Client: The target is a GntR family transcriptional regulator from Floricoccus.

Target sequence: MEFTKNSPIYQQIMEYIKHDIVAGKLEKDEKIPSVRELAVELSVNPNTVQHALSELERENILKSKRGLGRFVTDDEGIIKNMKKEEVKDLVENFTKTIKSLGFDLEETTSLVEEYFKGE

Starting minibinder: SSSKERIEKLKQLLKDLQDLYNYYKKQAKEKGPTPDIMAILALIAAMMAIVKKLIAEEEAKLQ

Backbone model:
Amino acid sequence: MEFTKNSPIYQQIMEYIKHDIVAGKLEKDEKIPSVRELAVELSVNPNTVQHALSELERENILKSKRGLGRFVTDDEGIIKNMKKEEVKDLVENFTKTIKSLGFDLEETTSLVEEYFKGE
Amino acid sequence: SSSKERIEKLKQLLKDLQDLYNYYKKQAKEKGPTPDIMAILALIAAMMAIVKKLIAEEEAKLQ
């Protein structure tokens, strides 16, 4: 995994794990690697990994099972919402970027419509 | 921003979209496609097509 300088490393670790859940690489109720294992895999400080995992627990995306480690939530509603948020974030980031470059959103919308009509 | 600067930023956006598309495509092949992943792939493909058209239009302004 390559990290950017645009955001804190722990947030990038959170997004990495969220993407794996959305993509189905990490399934509901699946045990995730330990803090130590993730720190080795990602070449990051274990404290940074611990921070990311604690934040994902606060968001109810991960759950701790005492003595067994951390697991992906088994709440289908949370996972379904994560997939909807991924779509929303993709659209928002794309639109913001296109607008920041000075392109007219209405022209861009017309191109989208032509793309789907011409499938 | 100049047309060259916009083209450069659009090409970076295209690369980021291609990387994300390839990631989800790999997971769909390994785990089996689901409706949710196929919808994400279709959305990214549409975004890439739009970006490619915008790059071509900007490049034509420089000719």

Consultant: Every structure and outcome here is a computed prediction, with no laboratory measurement behind it.

Client: What does M47Q do to the binder?

Consultant: Predicted affinity rises. Met47 lies against the target's Leu90, Val91 and Phe94. Gln47 keeps the Phe94 contact and hydrogen-bonds to the Leu90 backbone, probably giving a polar anchor within this greasy patch. This mutant becomes the reference.

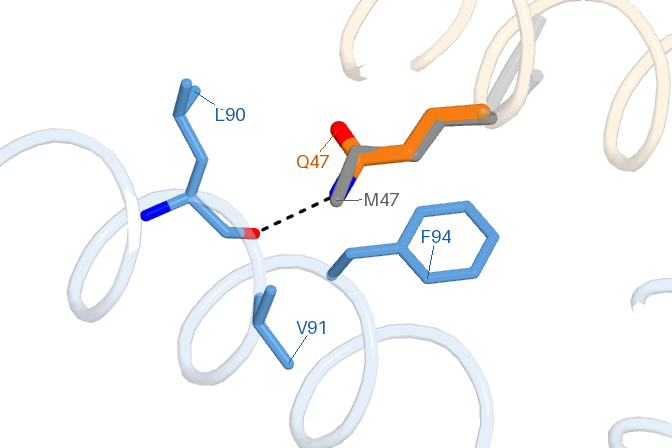
M47Q beside target Leu90, Val91 and Phe94, with the old side chain gray, the new one orange and target residues blue. In every panel, a dashed line is a polar contact in that particular model; the description keeps to bonds found in a majority of the models.

Client: And L10I, in the first helix?

Consultant: It comes out behind in the prediction and is dropped. Leu10 reaches the target's Leu101 and Phe103, but Ile10 reaches only Leu101. A new hydrogen bond from binder Arg6 to the Leu101 backbone apparently cannot compensate.

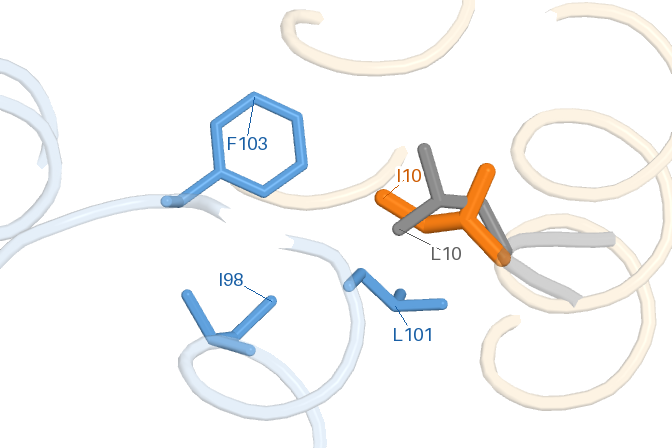
L10I with target Ile98, Leu101 and Phe103.

Client: How about Y23F with A42G?

Consultant: Computed binding goes up, making this the new reference. Phe23 keeps tyrosine's contacts with target His19 and Ala23 but loses its hydrogen bonds to Asp20, so those seem dispensable. Gly42 grazes target Tyr115, where alanine had no stable contact. Neither mutation can be credited alone.

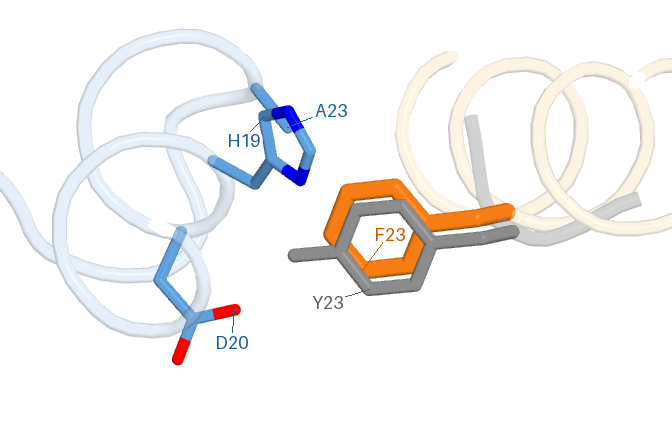
Y23F with target His19, Asp20 and Ala23.

Client: What happens with Q47V?

Consultant: Predicted affinity falls sharply, and the binder can no longer be placed reliably. Valine is short and branched, and its side chain cannot make glutamine's hydrogen bond to target Leu90, which may explain the loss. Gln47 stays.

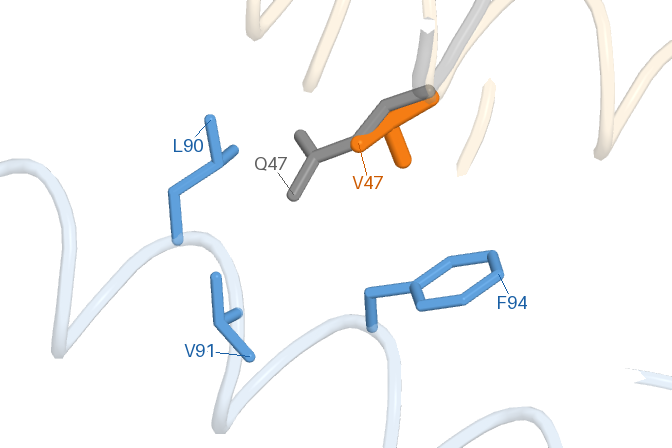
Q47V with target Leu90, Val91 and Phe94.

Client: What about V51T?

Consultant: Computed binding is about level, so the reference stands. Threonine, similar in shape but more polar, only brushes the target's Phe94, where valine sits snugly. New contacts from binder Leu17 to Phe94 and binder Leu54 to target Ile98 may offset that.

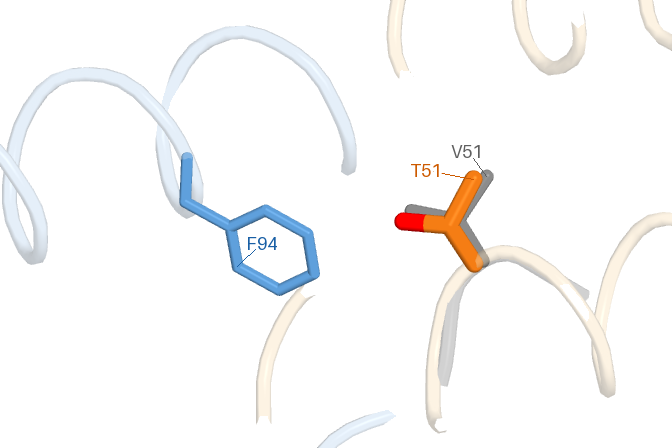
V51T with target Phe94.

Client: Suppose we combine A46V and K53L?

Consultant: The pair comes out far behind in the prediction and is discarded. Binder positions 46 and 49 both lose their contact with target Tyr115. Leu53 meets target Val112 and Tyr115, giving up lysine's Leu111 contact and Glu114 salt bridge. Valine may crowd a close approach between helices, but either mutation could be responsible.

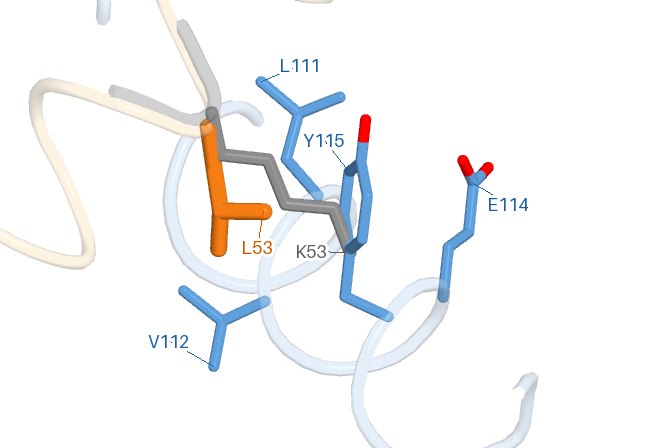
K53L with target Leu111, Val112, Glu114 and Tyr115.

Client: And D36A with Q47L?

Consultant: Predicted affinity is much lower, with no dependable placement of the binder. Alanine cannot make Asp36's salt bridge to target Lys83, nor leucine Gln47's hydrogen bond to target Leu90. Either loss could matter, and neither mutation is kept.

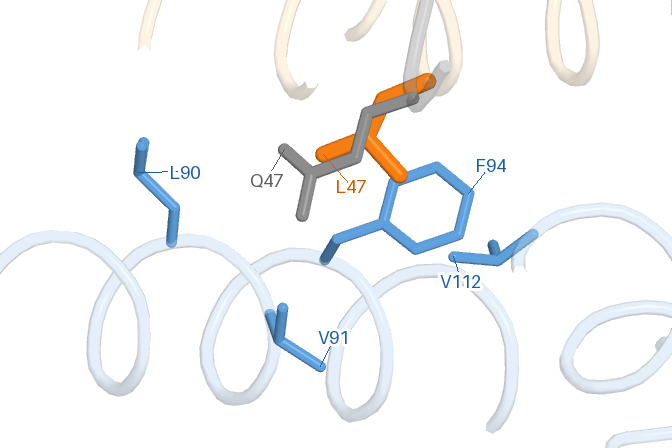
Q47L with target Leu90, Val91, Phe94 and Val112.

Client: How does L54Y fare?

Consultant: It comes out ahead in the prediction and becomes the reference. Tyr54, in the second helix, retains leucine's contacts with target Phe103 and Leu111, adds Ile98, and hydrogen-bonds to Thr108. The ring plausibly fills more of the hydrophobic surface while its hydroxyl finds a partner. Binder Ala46 also gains target Phe116, although binder Lys53 loses its salt bridge to Glu114.

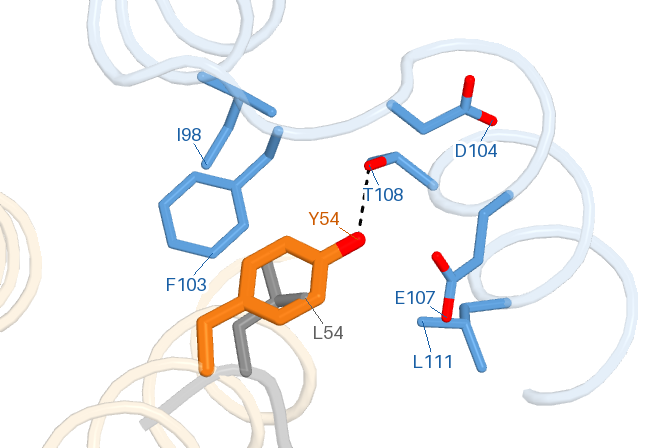
L54Y with target Ile98, Phe103, Thr108 and Leu111.

Client: What does D36N do?

Consultant: Computed binding goes down steeply, so Asp36 stays. Asn36 still touches target Lys83 but, being neutral, forms no salt bridge. Binder Leu43 also loses target Val91, while binder Lys31 gains target Lys25. Since asparagine matches aspartate in size, the charge is probably what counts.

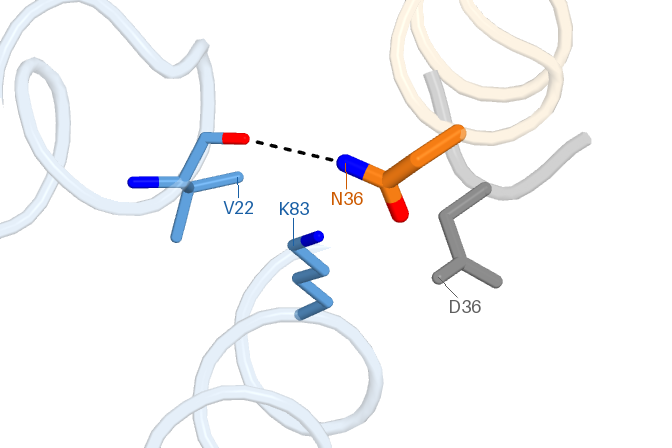
D36N with target Val22 and Lys83.

Client: And Y24Q together with E58Y?

Consultant: Predicted affinity drops a long way, and the binder's position becomes uncertain. In the reference, which stands, Tyr24 rests against target Val22, Ala23 and Glu86 and hydrogen-bonds to Glu86, while Glu58 touches target Phe103. Losing the Tyr24 ring is a plausible cause, but the two effects cannot be separated.

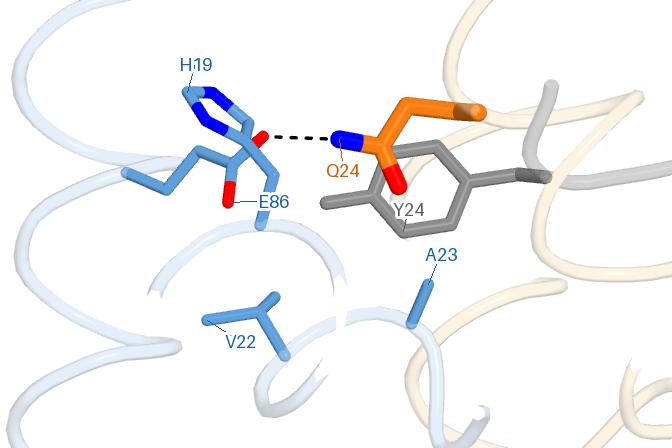
Y24Q with target His19, Val22, Ala23 and Glu86.

Client: What about A39F?

Consultant: Predicted affinity hardly moves, and it is not adopted. Ala39 has no lasting target contact, whereas Phe39 reaches Val87 and Phe116. Binder Tyr54 also settles against target Thr108, but binder Leu43 loses Val91, so the gains and losses may cancel.

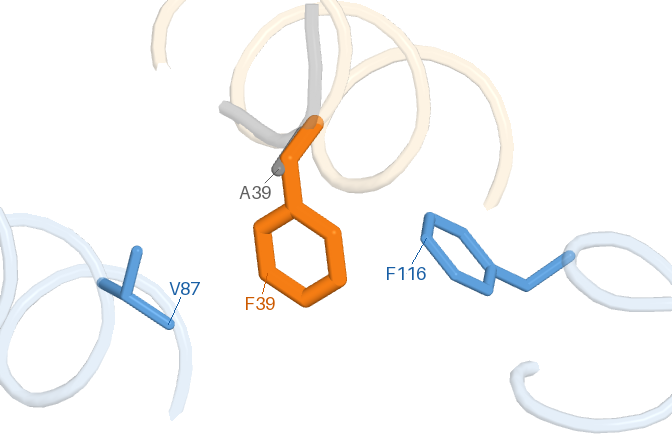
A39F with target Val87 and Phe116.

Client: How does L10Y compare?

Consultant: It lands far behind in the prediction, without a trustworthy bound arrangement. Tyrosine may be too bulky or polar for leucine's place against target Leu101 and Phe103. With isoleucine also behind, the site seems selective about shape, and Leu10 stays.

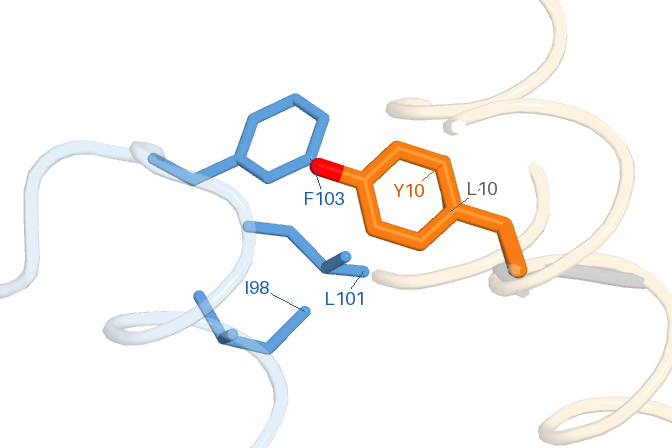
L10Y laid onto the earlier design's pose, with target Ile98, Leu101 and Phe103.

Client: And S1P with K26Q?

Consultant: Computed binding is essentially unchanged, and so is the reference. Pro1, at the binder's tip, picks up a contact with target Leu101 that serine lacks. Neither lysine nor glutamine at 26 engages the target consistently. Both positions appear peripheral.

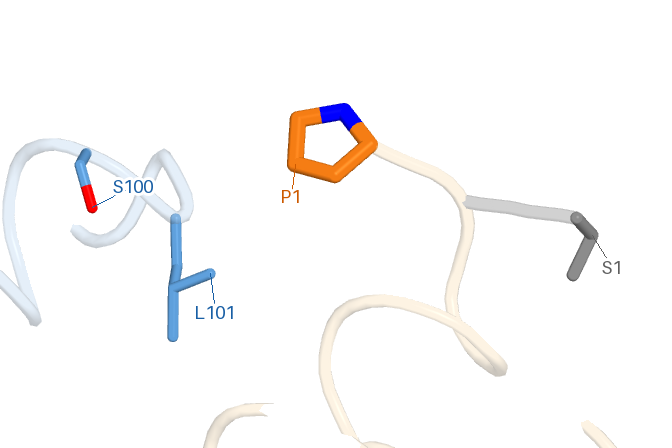
S1P with target Ser100 and Leu101, the old binder laid onto the new pose.

Client: What happens with L43A?

Consultant: Predicted affinity falls heavily, leaving no reliable model of the complex. Leu43 spans the target's Val87, Leu90, Val91 and Phe116, and alanine would presumably leave a hollow among them. Leucine is retained.

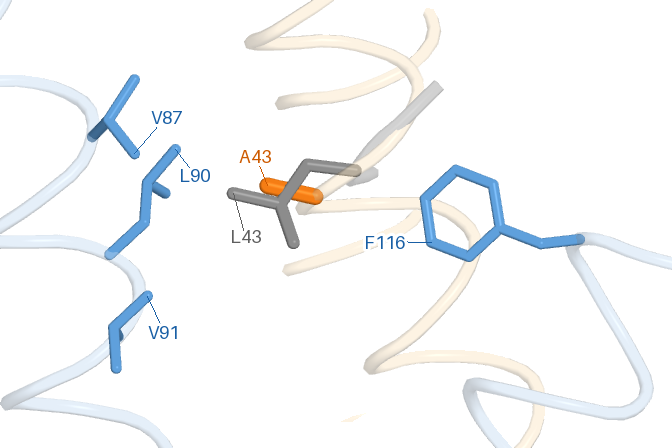
L43A with target Val87, Leu90, Val91 and Phe116.

Client: And L13I?

Consultant: Computed binding goes down a great deal, and the pose is uncertain. Leu13, which stays, nestles against target Phe94 and Thr97. Isoleucine branches nearer the backbone and may fit poorly there, though the contacts alone don't explain so large a drop.

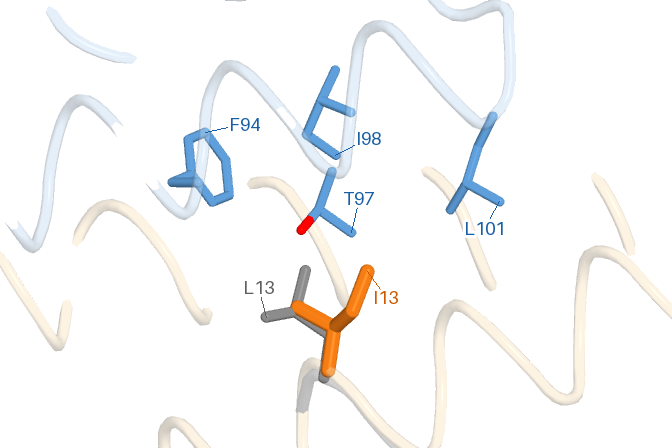
L13I laid onto the earlier design's pose, with target Phe94, Thr97, Ile98 and Leu101.

Client: How about R6K with I50V?

Consultant: The mutant roughly ties with the reference in the prediction and is not kept. Lys6 trades arginine's contacts with target Leu101 and Phe103 for a hydrogen bond to the Leu101 backbone. Val50, though smaller than isoleucine, still reaches target Phe94, Leu111 and Val112.

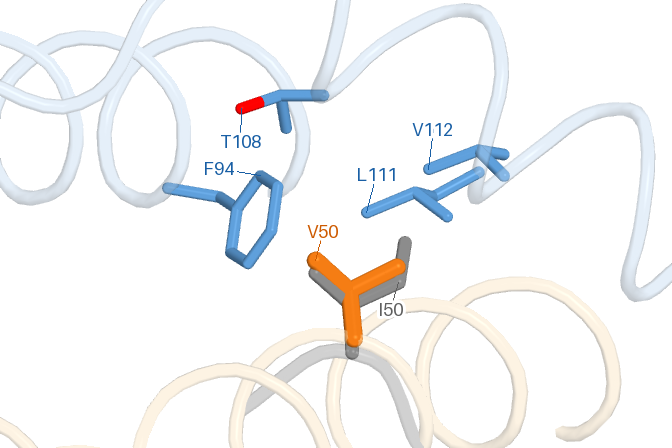
I50V with target Phe94, Thr108, Leu111 and Val112.

Client: And R6K alone?

Consultant: Predicted affinity holds steady, and Arg6 stays. Lysine makes the same trade for a hydrogen bond to target Leu101. This suggests that I50V is also close to neutral.

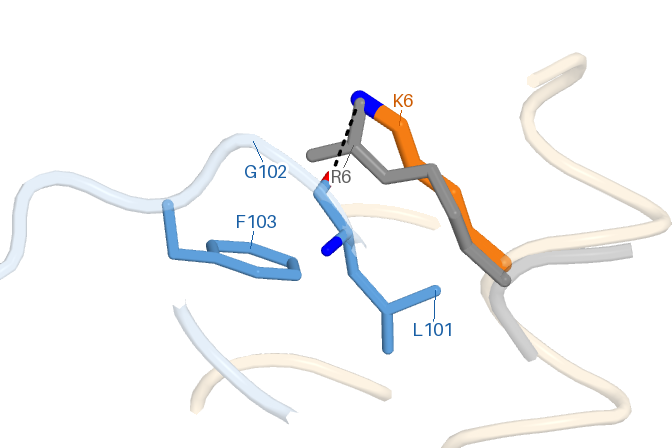
R6K with target Leu101, Gly102 and Phe103.

Client: What does K9R do?

Consultant: Computed binding stays about the same, so the reference holds. Arg9 keeps lysine's contact with target Leu101 and adds a hydrogen bond to Ser100, perhaps worth little because water competes for it.

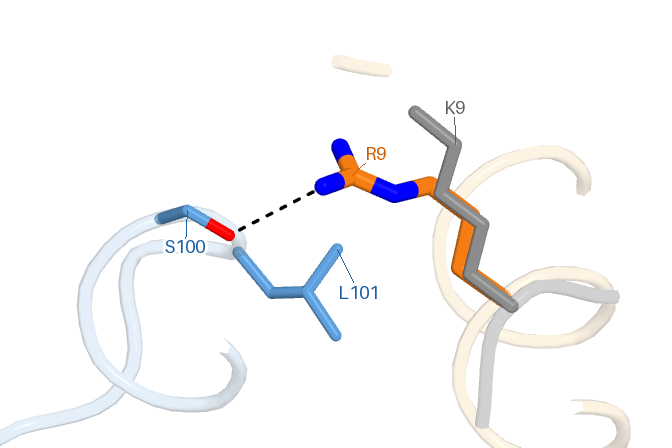
K9R with target Ser100 and Leu101.

Client: And Q47M with I50V?

Consultant: Predicted affinity is lower, and the pair is set aside. Met47 touches target Leu90, Val91 and Phe94 but lacks glutamine's hydrogen bond. Val50 exchanges target Phe94 for Tyr115. Elsewhere, binder Leu17, Ala46 and Tyr54 gain contacts, while Leu43 loses target Val91. Since I50V seems tolerated and glutamine has already outdone methionine, Q47M is the likelier cause.

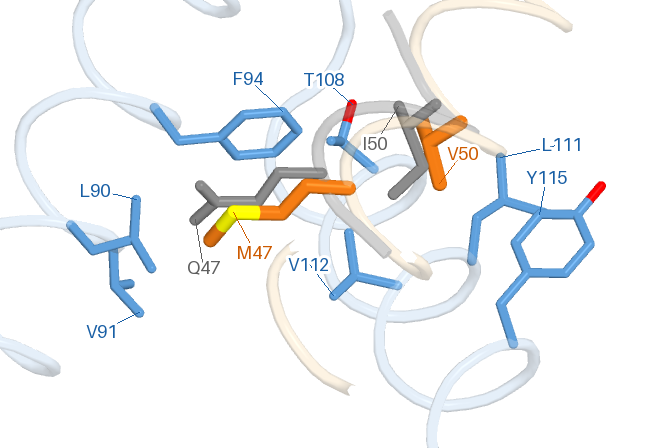
Q47M and I50V with target Leu90, Val91, Phe94, Leu111, Val112 and Tyr115.

Client: Which design is best overall?

Consultant: The one carrying M47Q, Y23F, A42G and L54Y. It comes out far ahead of the start in the prediction, with a confidently modelled interface.

Its sequence is: SSSKERIEKLKQLLKDLQDLYNFYKKQAKEKGPTPDIMAILGLIAAQMAIVKKYIAEEEAKLQ

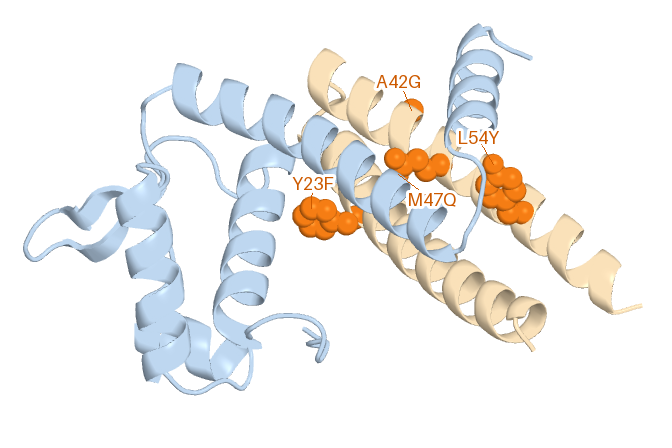
The final complex, with the target pale blue, the binder pale orange and side chains that differ from the start as orange spheres.

Client: So what does this target want from a binder?

Consultant: The predictions favor closely fitted hydrophobic side chains with a few well-placed polar ones. Leucines suit binder positions 10, 13 and 43, covering the target's Leu101 and Phe103, its Phe94 and Thr97, and its patch around Val87 and Leu90, respectively. The favored polar anchors are Asp36, charged to pair with target Lys83; Gln47, reaching the target's Leu90 backbone; and Tyr54, lying among target Ile98, Phe103 and Leu111 with its hydroxyl on Thr108.

Evidence from paired mutations, which is less certain, favors Phe23 with Gly42, and keeping Tyr24, Ala46 and Lys53. Binder positions 1, 6, 9, 26, 39, 50 and 51 tolerate the substitutions tried, but extra contacts there bring no clear gain. The predictions argue against neutralizing Asp36, shrinking Leu43, putting isoleucine at 10 or 13 or tyrosine at 10, and replacing Gln47 with a hydrophobic side chain.